# Editing a minibinder against a DUF3168 protein

A phenylalanine on a β-strand lies at the centre of this binding site, on a DUF3168 domain-containing protein from Hyphomicrobiales. Beside the strand runs a helix with hydrophobic and acidic side chains. All structures and changes in binding described here come from computation, not experiment.

Target sequence: MTNLATRDAVKALVAALQSDTALGAFTITDRPARPSALPHIRVGPVSEEPWSTGTSNGAKLSVSLALTSRSGSFSLLVDAADAIAALLETPLTITAATSVVQRLTTTRFAHEPSGNLERATLSVALLIDLGDAP

Starting binder, 94 residues: MIDVEIKLPKKDKDNVEGEILKEQIIDLVLKNKKKIKSVKIELGDKELKIYKDGDEIIAKLKLKDGKEKAVEGSALDEEKIRKKLEELFDELLQ

Backbone model:
Amino acid sequence: MTNLATRDAVKALVAALQSDTALGAFTITDRPARPSALPHIRVGPVSEEPWSTGTSNGAKLSVSLALTSRSGSFSLLVDAADAIAALLETPLTITAATSVVQRLTTTRFAHEPSGNLERATLSVALLIDLGDAP
Amino acid sequence: MIDVEIKLPKKDKDNVEGEILKEQIIDLVLKNKKKIKSVKIELGDKELKIYKDGDEIIAKLKLKDGKEKAVEGSALDEEKIRKKLEELFDELLQ
């Protein structure tokens, strides 16, 4: 029986984000930000591909995080990105799987003059080992 | 790797967004010296780029007339390179 590594890994990531006190100001969802719910982290989309060694099965995941805040709060997004990077230094607890690699691969900050928003787009790489290959 | 892309509106009045961002971007660069891939800040026809080459931080300001100013400094001497980055950023915002 193959575990759904993507679902469990993303669930573990969301749980870690939601429990991190440095991110307490953020509303965290899988949907686009509403103006009344800023600052906000959107989790997703996720891209996945199979990964295996000769002895184990796994998945490579790229999880997008879209951070949005009001204009004038760019440092809030920088601090959040730092908090996320630090959070990833501790292995995620994933049901029936081991996180082999977890890191922030790209961070892109942008200022949008229209709309008066600050944005950060982060990519999180997760390499998940599911254990024995059949 | 960290990319920063900032497009500031061209205004005849103060550039409040730019003044707020100056310290934050320079702090980001100096705090993340090993992770910085590129920083690009546009204001009208002017463009400020900051990047790293080994242990050197390099910043180039392209002006409206096509002239370019550059500063560089060791990432290990943060006070000196911070001052240079601040001066170039201030010129961007003028």

The binder's first strand pairs with the backbone of target Thr107 and Phe109, while its first helix rests against target Phe74 and Val78. Target residues are labelled as such; all others are the binder's. Each variant is made from, and compared with, the incumbent, the best design so far.

## What do Glu17 to Ile and Lys31 to Leu do?

Result: Predicted binding is reduced, and no reliable complex emerges. In the incumbent, loop residue Glu17 touches target His111, and helix residue Lys31 forms a salt bridge with target Asp82. Leucine cannot keep that bridge, which may contribute.

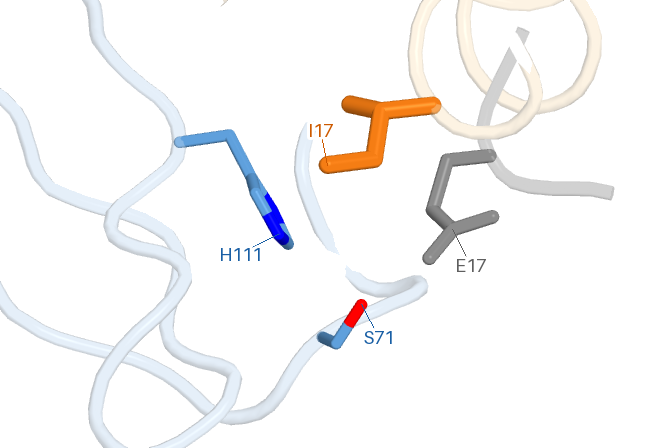
Glu17 to Ile near target Ser71 and His111, with the old side chain gray, the new one orange and target residues blue. These views use one predicted model apiece and draw its polar contacts as dashes; the text counts only contacts that most of the models share.

## How do Glu5 to Pro and Glu17 to Arg fare?

Result: The modelled interaction gets weaker, with the binder's placement uncertain. Glu5 ordinarily pairs with target Arg108 by charge and target Phe109 by backbone. Proline lacks both the charge and an amide hydrogen, making it a plausible cause, though Arg17 may share responsibility.

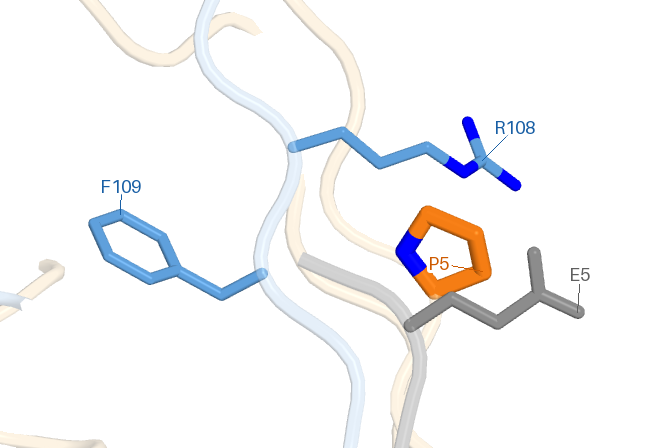
Glu5 to Pro, overlaid on the incumbent's pose, with target Arg108 and Phe109.

## What follows from Ile20 to Glu, Ile25 to Val and Leu28 to Lys?

Result: Predicted binding falls, leaving no dependable pose. Among these first-helix residues, Ile20 has no lasting contact and Ile25 only grazes target Phe74. Leu28, however, lies against target Val78 and Phe109, a hydrophobic patch that probably disfavors charge.

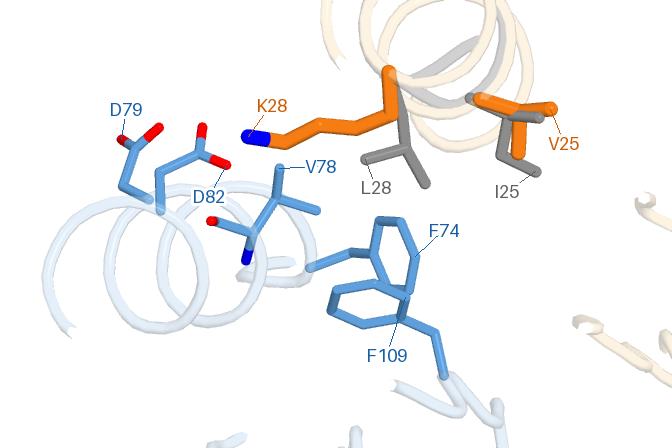
Leu28 to Lys and Ile25 to Val, overlaid on the incumbent's pose, with target Phe74, Val78 and Phe109.

## What about Val4 to Thr, Glu5 to Val and Leu21 to Ile?

Result: The computed interaction is weaker and its geometry unresolved. Threonine adds polarity where Val4 meets target Phe109, valine removes the charge facing target Arg108, and isoleucine reshapes the side chain against target Phe74 and His111. Any could matter.

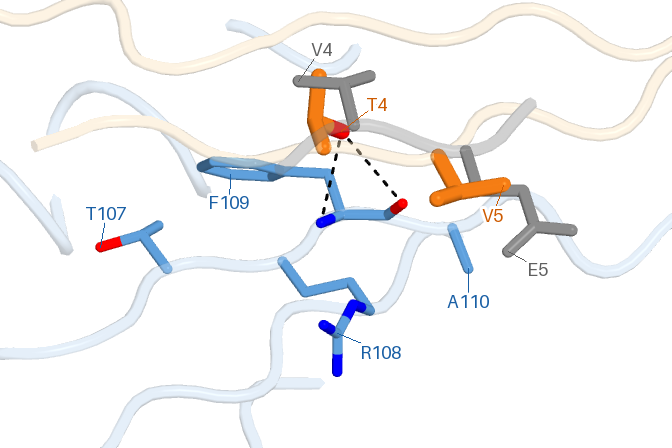
Glu5 to Val and Val4 to Thr beside target Arg108 and Phe109.

## What comes of Glu5 to Asn, Glu17 to Tyr and Leu21 to Lys?

Result: Predicted binding is reduced, without a trustworthy structure to explain it. Possible costs include losing the salt bridge to target Arg108 and putting a charge where Leu21 covers target Phe74.

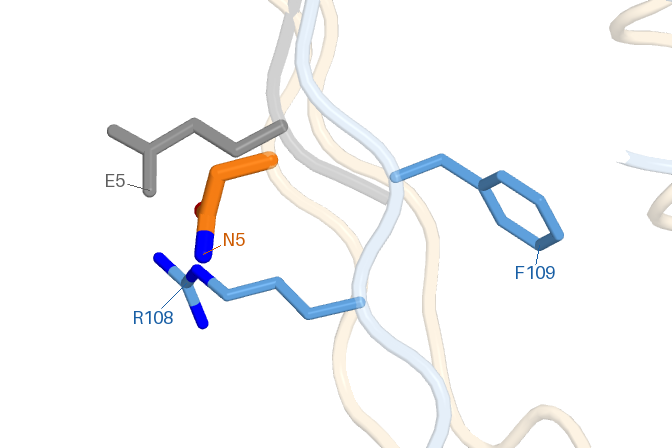
Glu5 to Asn, overlaid on the incumbent's pose, with target Arg108 and Phe109.

## Do Asp3 to Glu and Glu23 to Tyr matter?

Result: The modelled interaction weakens, and the pose becomes uncertain. Asp3 bonds to target Thr107 and Phe109 through its backbone, and helix residue Glu23 makes no consistent contact, so the contacts leave this unexplained.

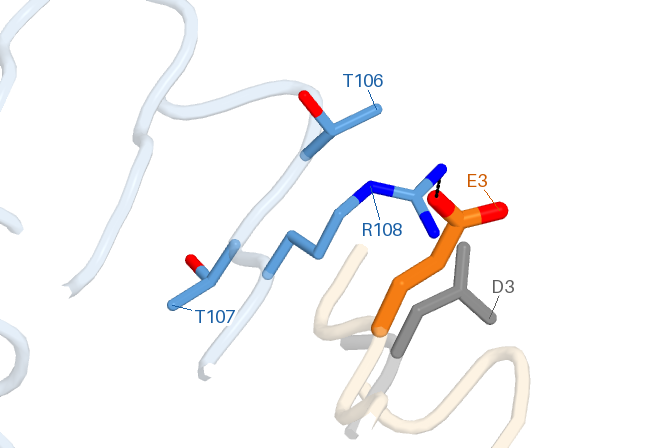
Asp3 to Glu beside target Thr106, Thr107 and Arg108.

## How do Leu21 to Tyr and Lys31 to Arg fare?

Result: Predicted binding is improved, and both helix edits enter the incumbent. Tyr21 keeps leucine's packing against target Phe74 and His111 and adds hydrogen bonds to target His111 and Glu118. Arg31 retains the bridge to target Asp82, while Glu5 and Lys7 gain backbone bonds to target His111. A ring with a polar tip seems suited to this partly aromatic, partly polar spot, although neither edit is tested alone.

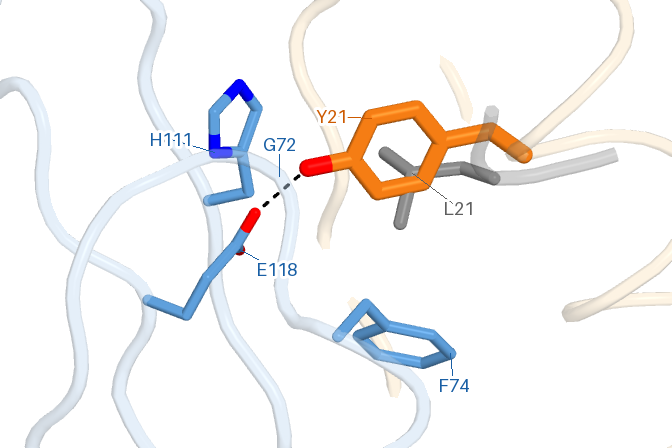
Leu21 to Tyr among target Phe74, His111 and Glu118.

## What does Ile81 to Leu do?

Result: The modelled interaction gets stronger, and Leu81 is kept. Neither side chain at this second-helix position steadily touches the target. An effect on the binder's own packing is possible, but the contacts give no explanation.

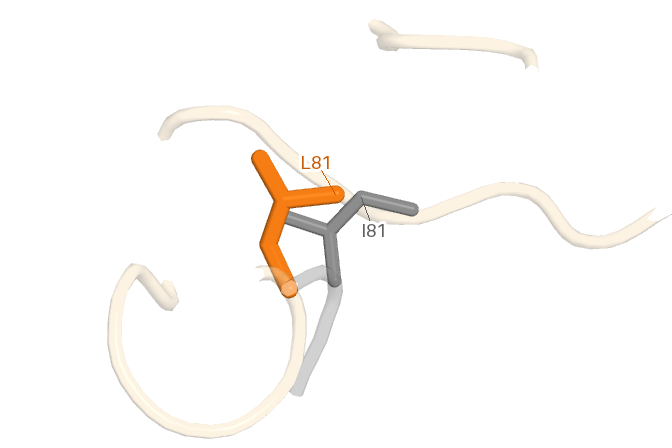
Ile81 to Leu, with no target residue close enough to draw.

## What about Ile20 to Glu alone?

Result: Predicted binding is essentially unchanged, so the incumbent stays. Neither side chain engages the target. Elsewhere, Glu17 approaches the like-charged target Glu118 and some contacts lapse, including Gln24's hydrogen bond to target Ser75, at no evident net cost.

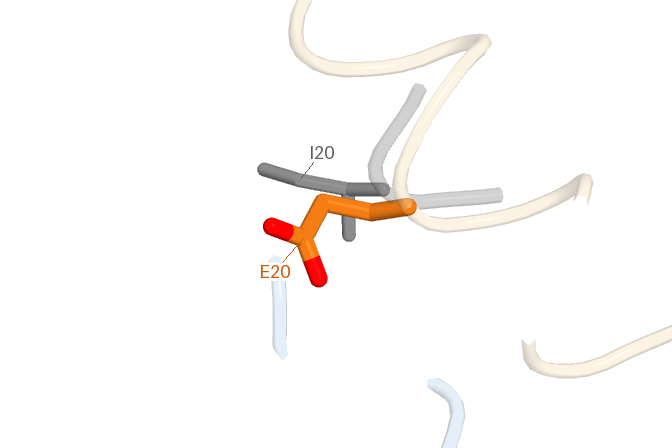
Ile20 to Glu, with no target residue in drawing range.

## What follows from Ile6 to Val, Lys7 to Ala and Leu8 to Phe?

Result: These edits reduce predicted binding. At the strand's end, the smaller Val6 loses target Phe74, and Ala7 loses lysine's salt bridge to target Glu112 and backbone bond to target His111. Phe8, in the following loop, gains packing against target His111, apparently too little to compensate.

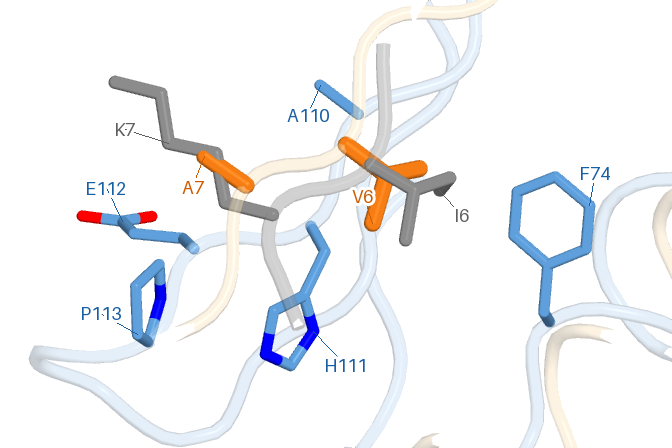
Lys7 to Ala and Ile6 to Val near target Phe74, His111 and Glu112.

## What do Val4 to Leu, Tyr21 to Trp and Leu28 to Met do?

Result: The modelled interaction gets much weaker, with no credible placement. All three positions pack against target Phe74 or Phe109, so larger or longer side chains may crowd the interface. Tryptophan also lacks tyrosine's hydrogen-bonding hydroxyl.

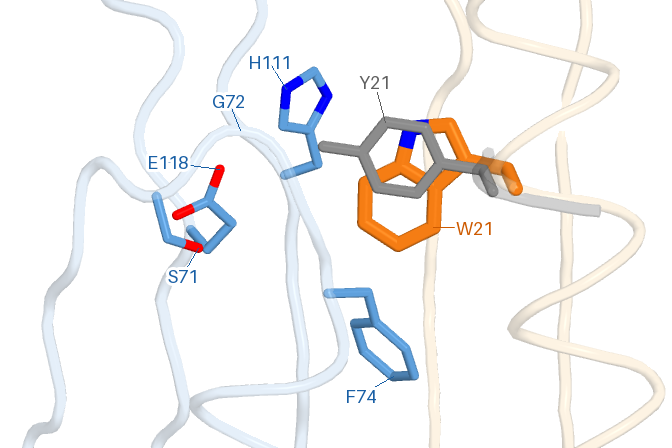
Tyr21 to Trp among target Phe74, His111 and Glu118.

## Do Met1 to Asn and Asp3 to Gln matter?

Result: Predicted binding drops. Both N-terminal positions keep their backbone bonds to the target strand, while Lys7's packing moves from target Glu112 to target Pro113. These small differences offer no clear reason.

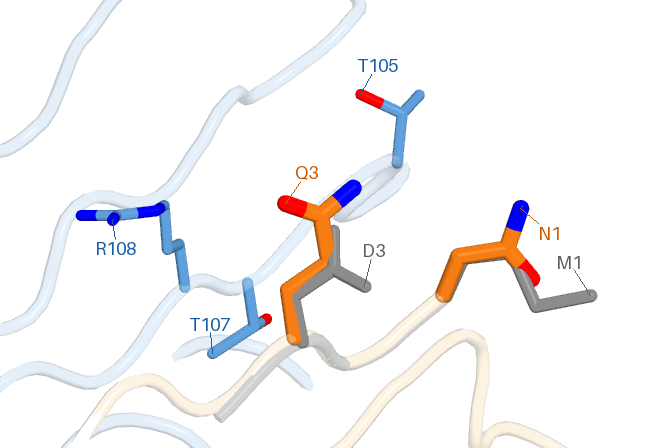
Asp3 to Gln and Met1 to Asn beside target Thr105, Thr107 and Arg108.

## What comes of Asp3 to Met, Ile20 to Glu and Gln24 to Gly?

Result: Predicted binding improves, and all three edits carry forward. The strand pairing slides by two residues: position 3 now bonds to target Thr105 and Thr107 instead of target Thr107 and Phe109. Met1 loses its backbone bonds, and Ile2 moves from target Phe109 to target Leu104.

Gly24 only brushes target Phe74 and Ser75, where glutamine packed, and Glu20 still makes no steady contact. Removing glutamine's bulk may let the helix settle differently, but no single edit can be credited.

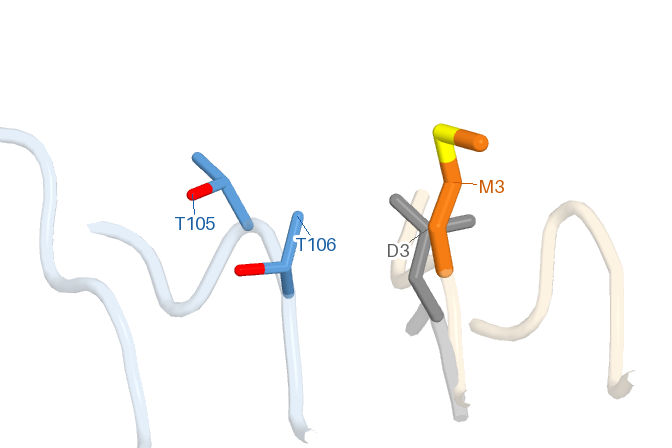
Asp3 to Met, with the old binder overlaid on the new pose, beside target Thr105 and Thr106.

## How do Arg31 to Ile and Lys35 to Arg fare?

Result: Predicted binding is sharply reduced, and no reliable pose remains. On the incumbent's helix, Arg31 bridges to target Asp79 and Asp82, and Lys35 to target Glu89. Position 35 stays positive, so losing the charge at 31 is the likelier cause.

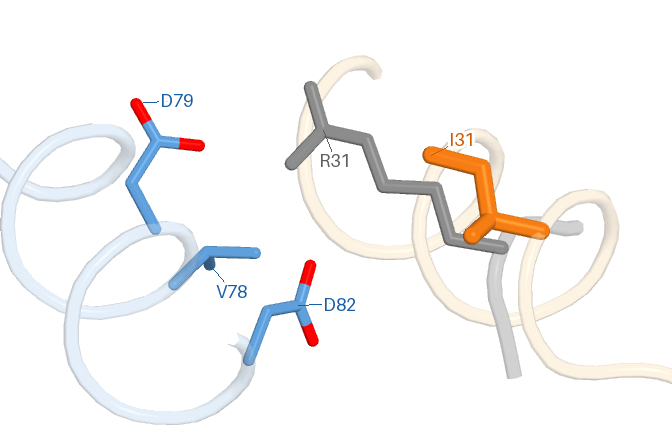
Arg31 to Ile, overlaid on the incumbent's pose, with target Val78, Asp79 and Asp82.

## What about Ile2 to Val and Tyr21 to Leu?

Result: The modelled interaction is far weaker. The binder shifts, position 2 trades target Leu104 for target Phe109, and Lys7 loses its backbone bond to target Phe109. Leu21 touches target His111 but gives up tyrosine's contacts with target Phe74 and Glu118, which may help hold the incumbent in place.

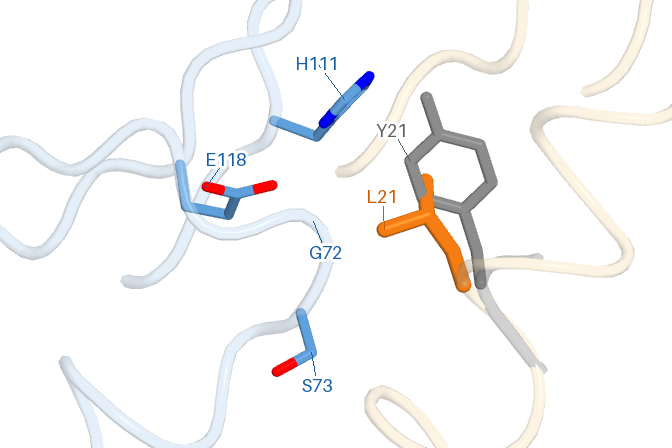
Tyr21 to Leu, with the old binder overlaid on the new pose, near target His111 and Glu118.

## What follows from Lys7 to Arg, Asn15 to Val and Tyr21 to Leu?

Result: Predicted binding falls steeply, and the binder cannot be placed with confidence. Lys7 contacts the target through its backbone, and loop residue Asn15 has no regular partner there. Suspicion again falls on losing Tyr21's hydrogen bond to target Glu118, though that edit is not isolated.

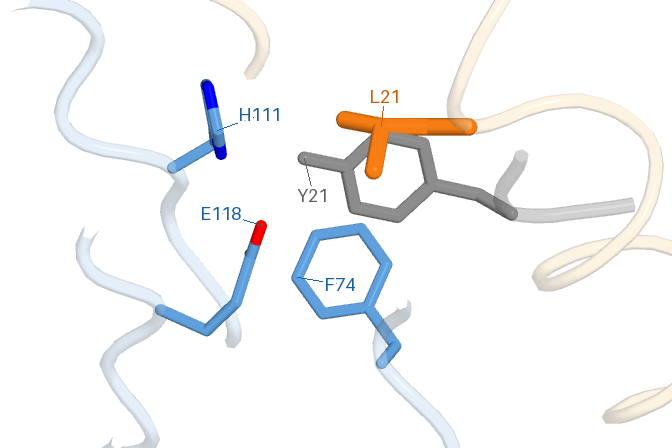
Tyr21 to Leu among target Phe74, His111 and Glu118.

## What do Glu5 to Tyr and Glu72 to Ser do?

Result: The modelled interaction strengthens, and both edits are kept. Tyr5 gives up the salt bridge to target Arg108 but preserves the packing and backbone bonds; an aromatic ring may suit arginine's flat, charged tip. Ile2 gains contact with target Thr106. Position 72, on the fifth strand, stays off the interface, yet could contribute indirectly.

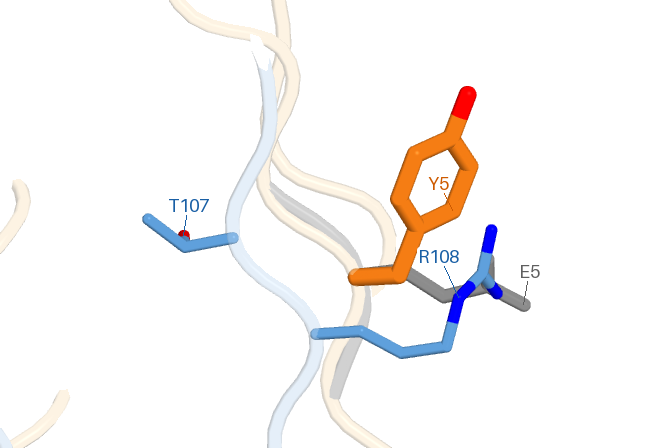
Glu5 to Tyr beside target Thr107 and Arg108.

## How do Tyr5 to Arg, Ile6 to Asn and Pro9 to Arg fare?

Result: Predicted binding is greatly reduced. The binder adopts a different pose, and the three positions lose their respective packing against target Arg108, Phe109 and His111. Charge repulsion at position 5 and lost hydrophobic contact at 6 are plausible causes.

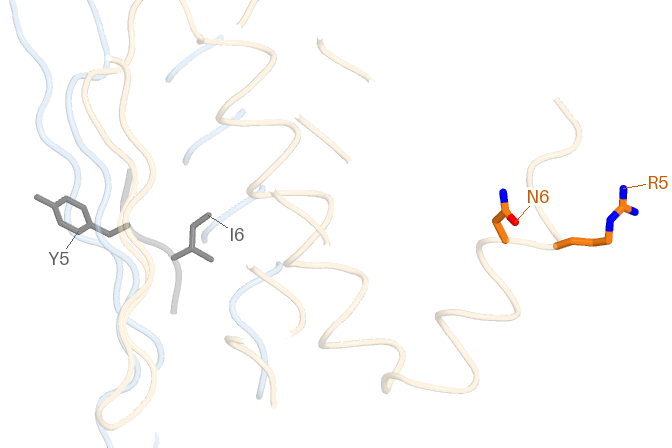
Tyr5 to Arg and Ile6 to Asn, with the old binder overlaid on the new pose and no target residue near enough to draw.

## What does this target want from a binder?

The best design, with predicted binding far better than the start, carries Asp3 to Met, Glu5 to Tyr, Ile20 to Glu, Leu21 to Tyr, Gln24 to Gly, Lys31 to Arg, Glu72 to Ser and Ile81 to Leu.

Final sequence: MIMVYIKLPKKDKDNVEGEEYKEGIIDLVLRNKKKIKSVKIELGDKELKIYKDGDEIIAKLKLKDGKEKAVSGSALDEEKLRKKLEELFDELLQ

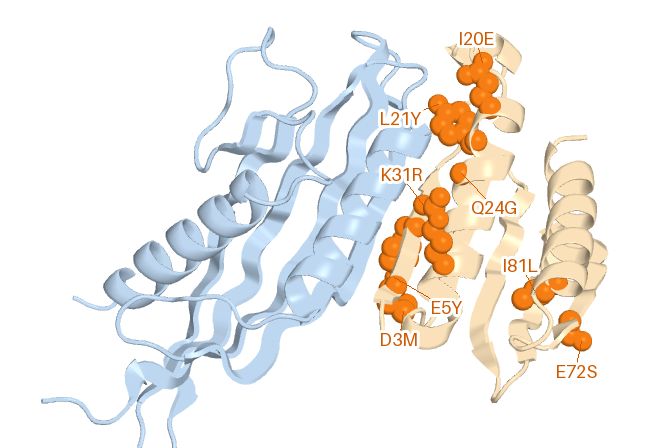
The final complex, with the target pale blue, the binder pale orange and side chains that differ from the start as orange spheres.

The predictions favor a binder strand whose positions 3, 5 and 7 pair with the backbone of target Thr105, Thr107 and Phe109. Hydrophobic Ile2 covers target Leu104, Val4 and Ile6 cover target Phe109, and Tyr5 lies against target Arg108.

On the helix, they favor tyrosine at 21 to reach target Phe74 and Glu118, leucine at 28 against target Val78 and Phe109, and positive side chains at 31 and 35 facing target Asp79, Asp82 and Glu89.

Because most edits come in groups, the cautions are inferences: avoid proline or positive charge at 5, polar side chains at 4 and 6, charge at 21 or 28, extra bulk in the packed centre, and loss of either Tyr21 or the positive charge at 31.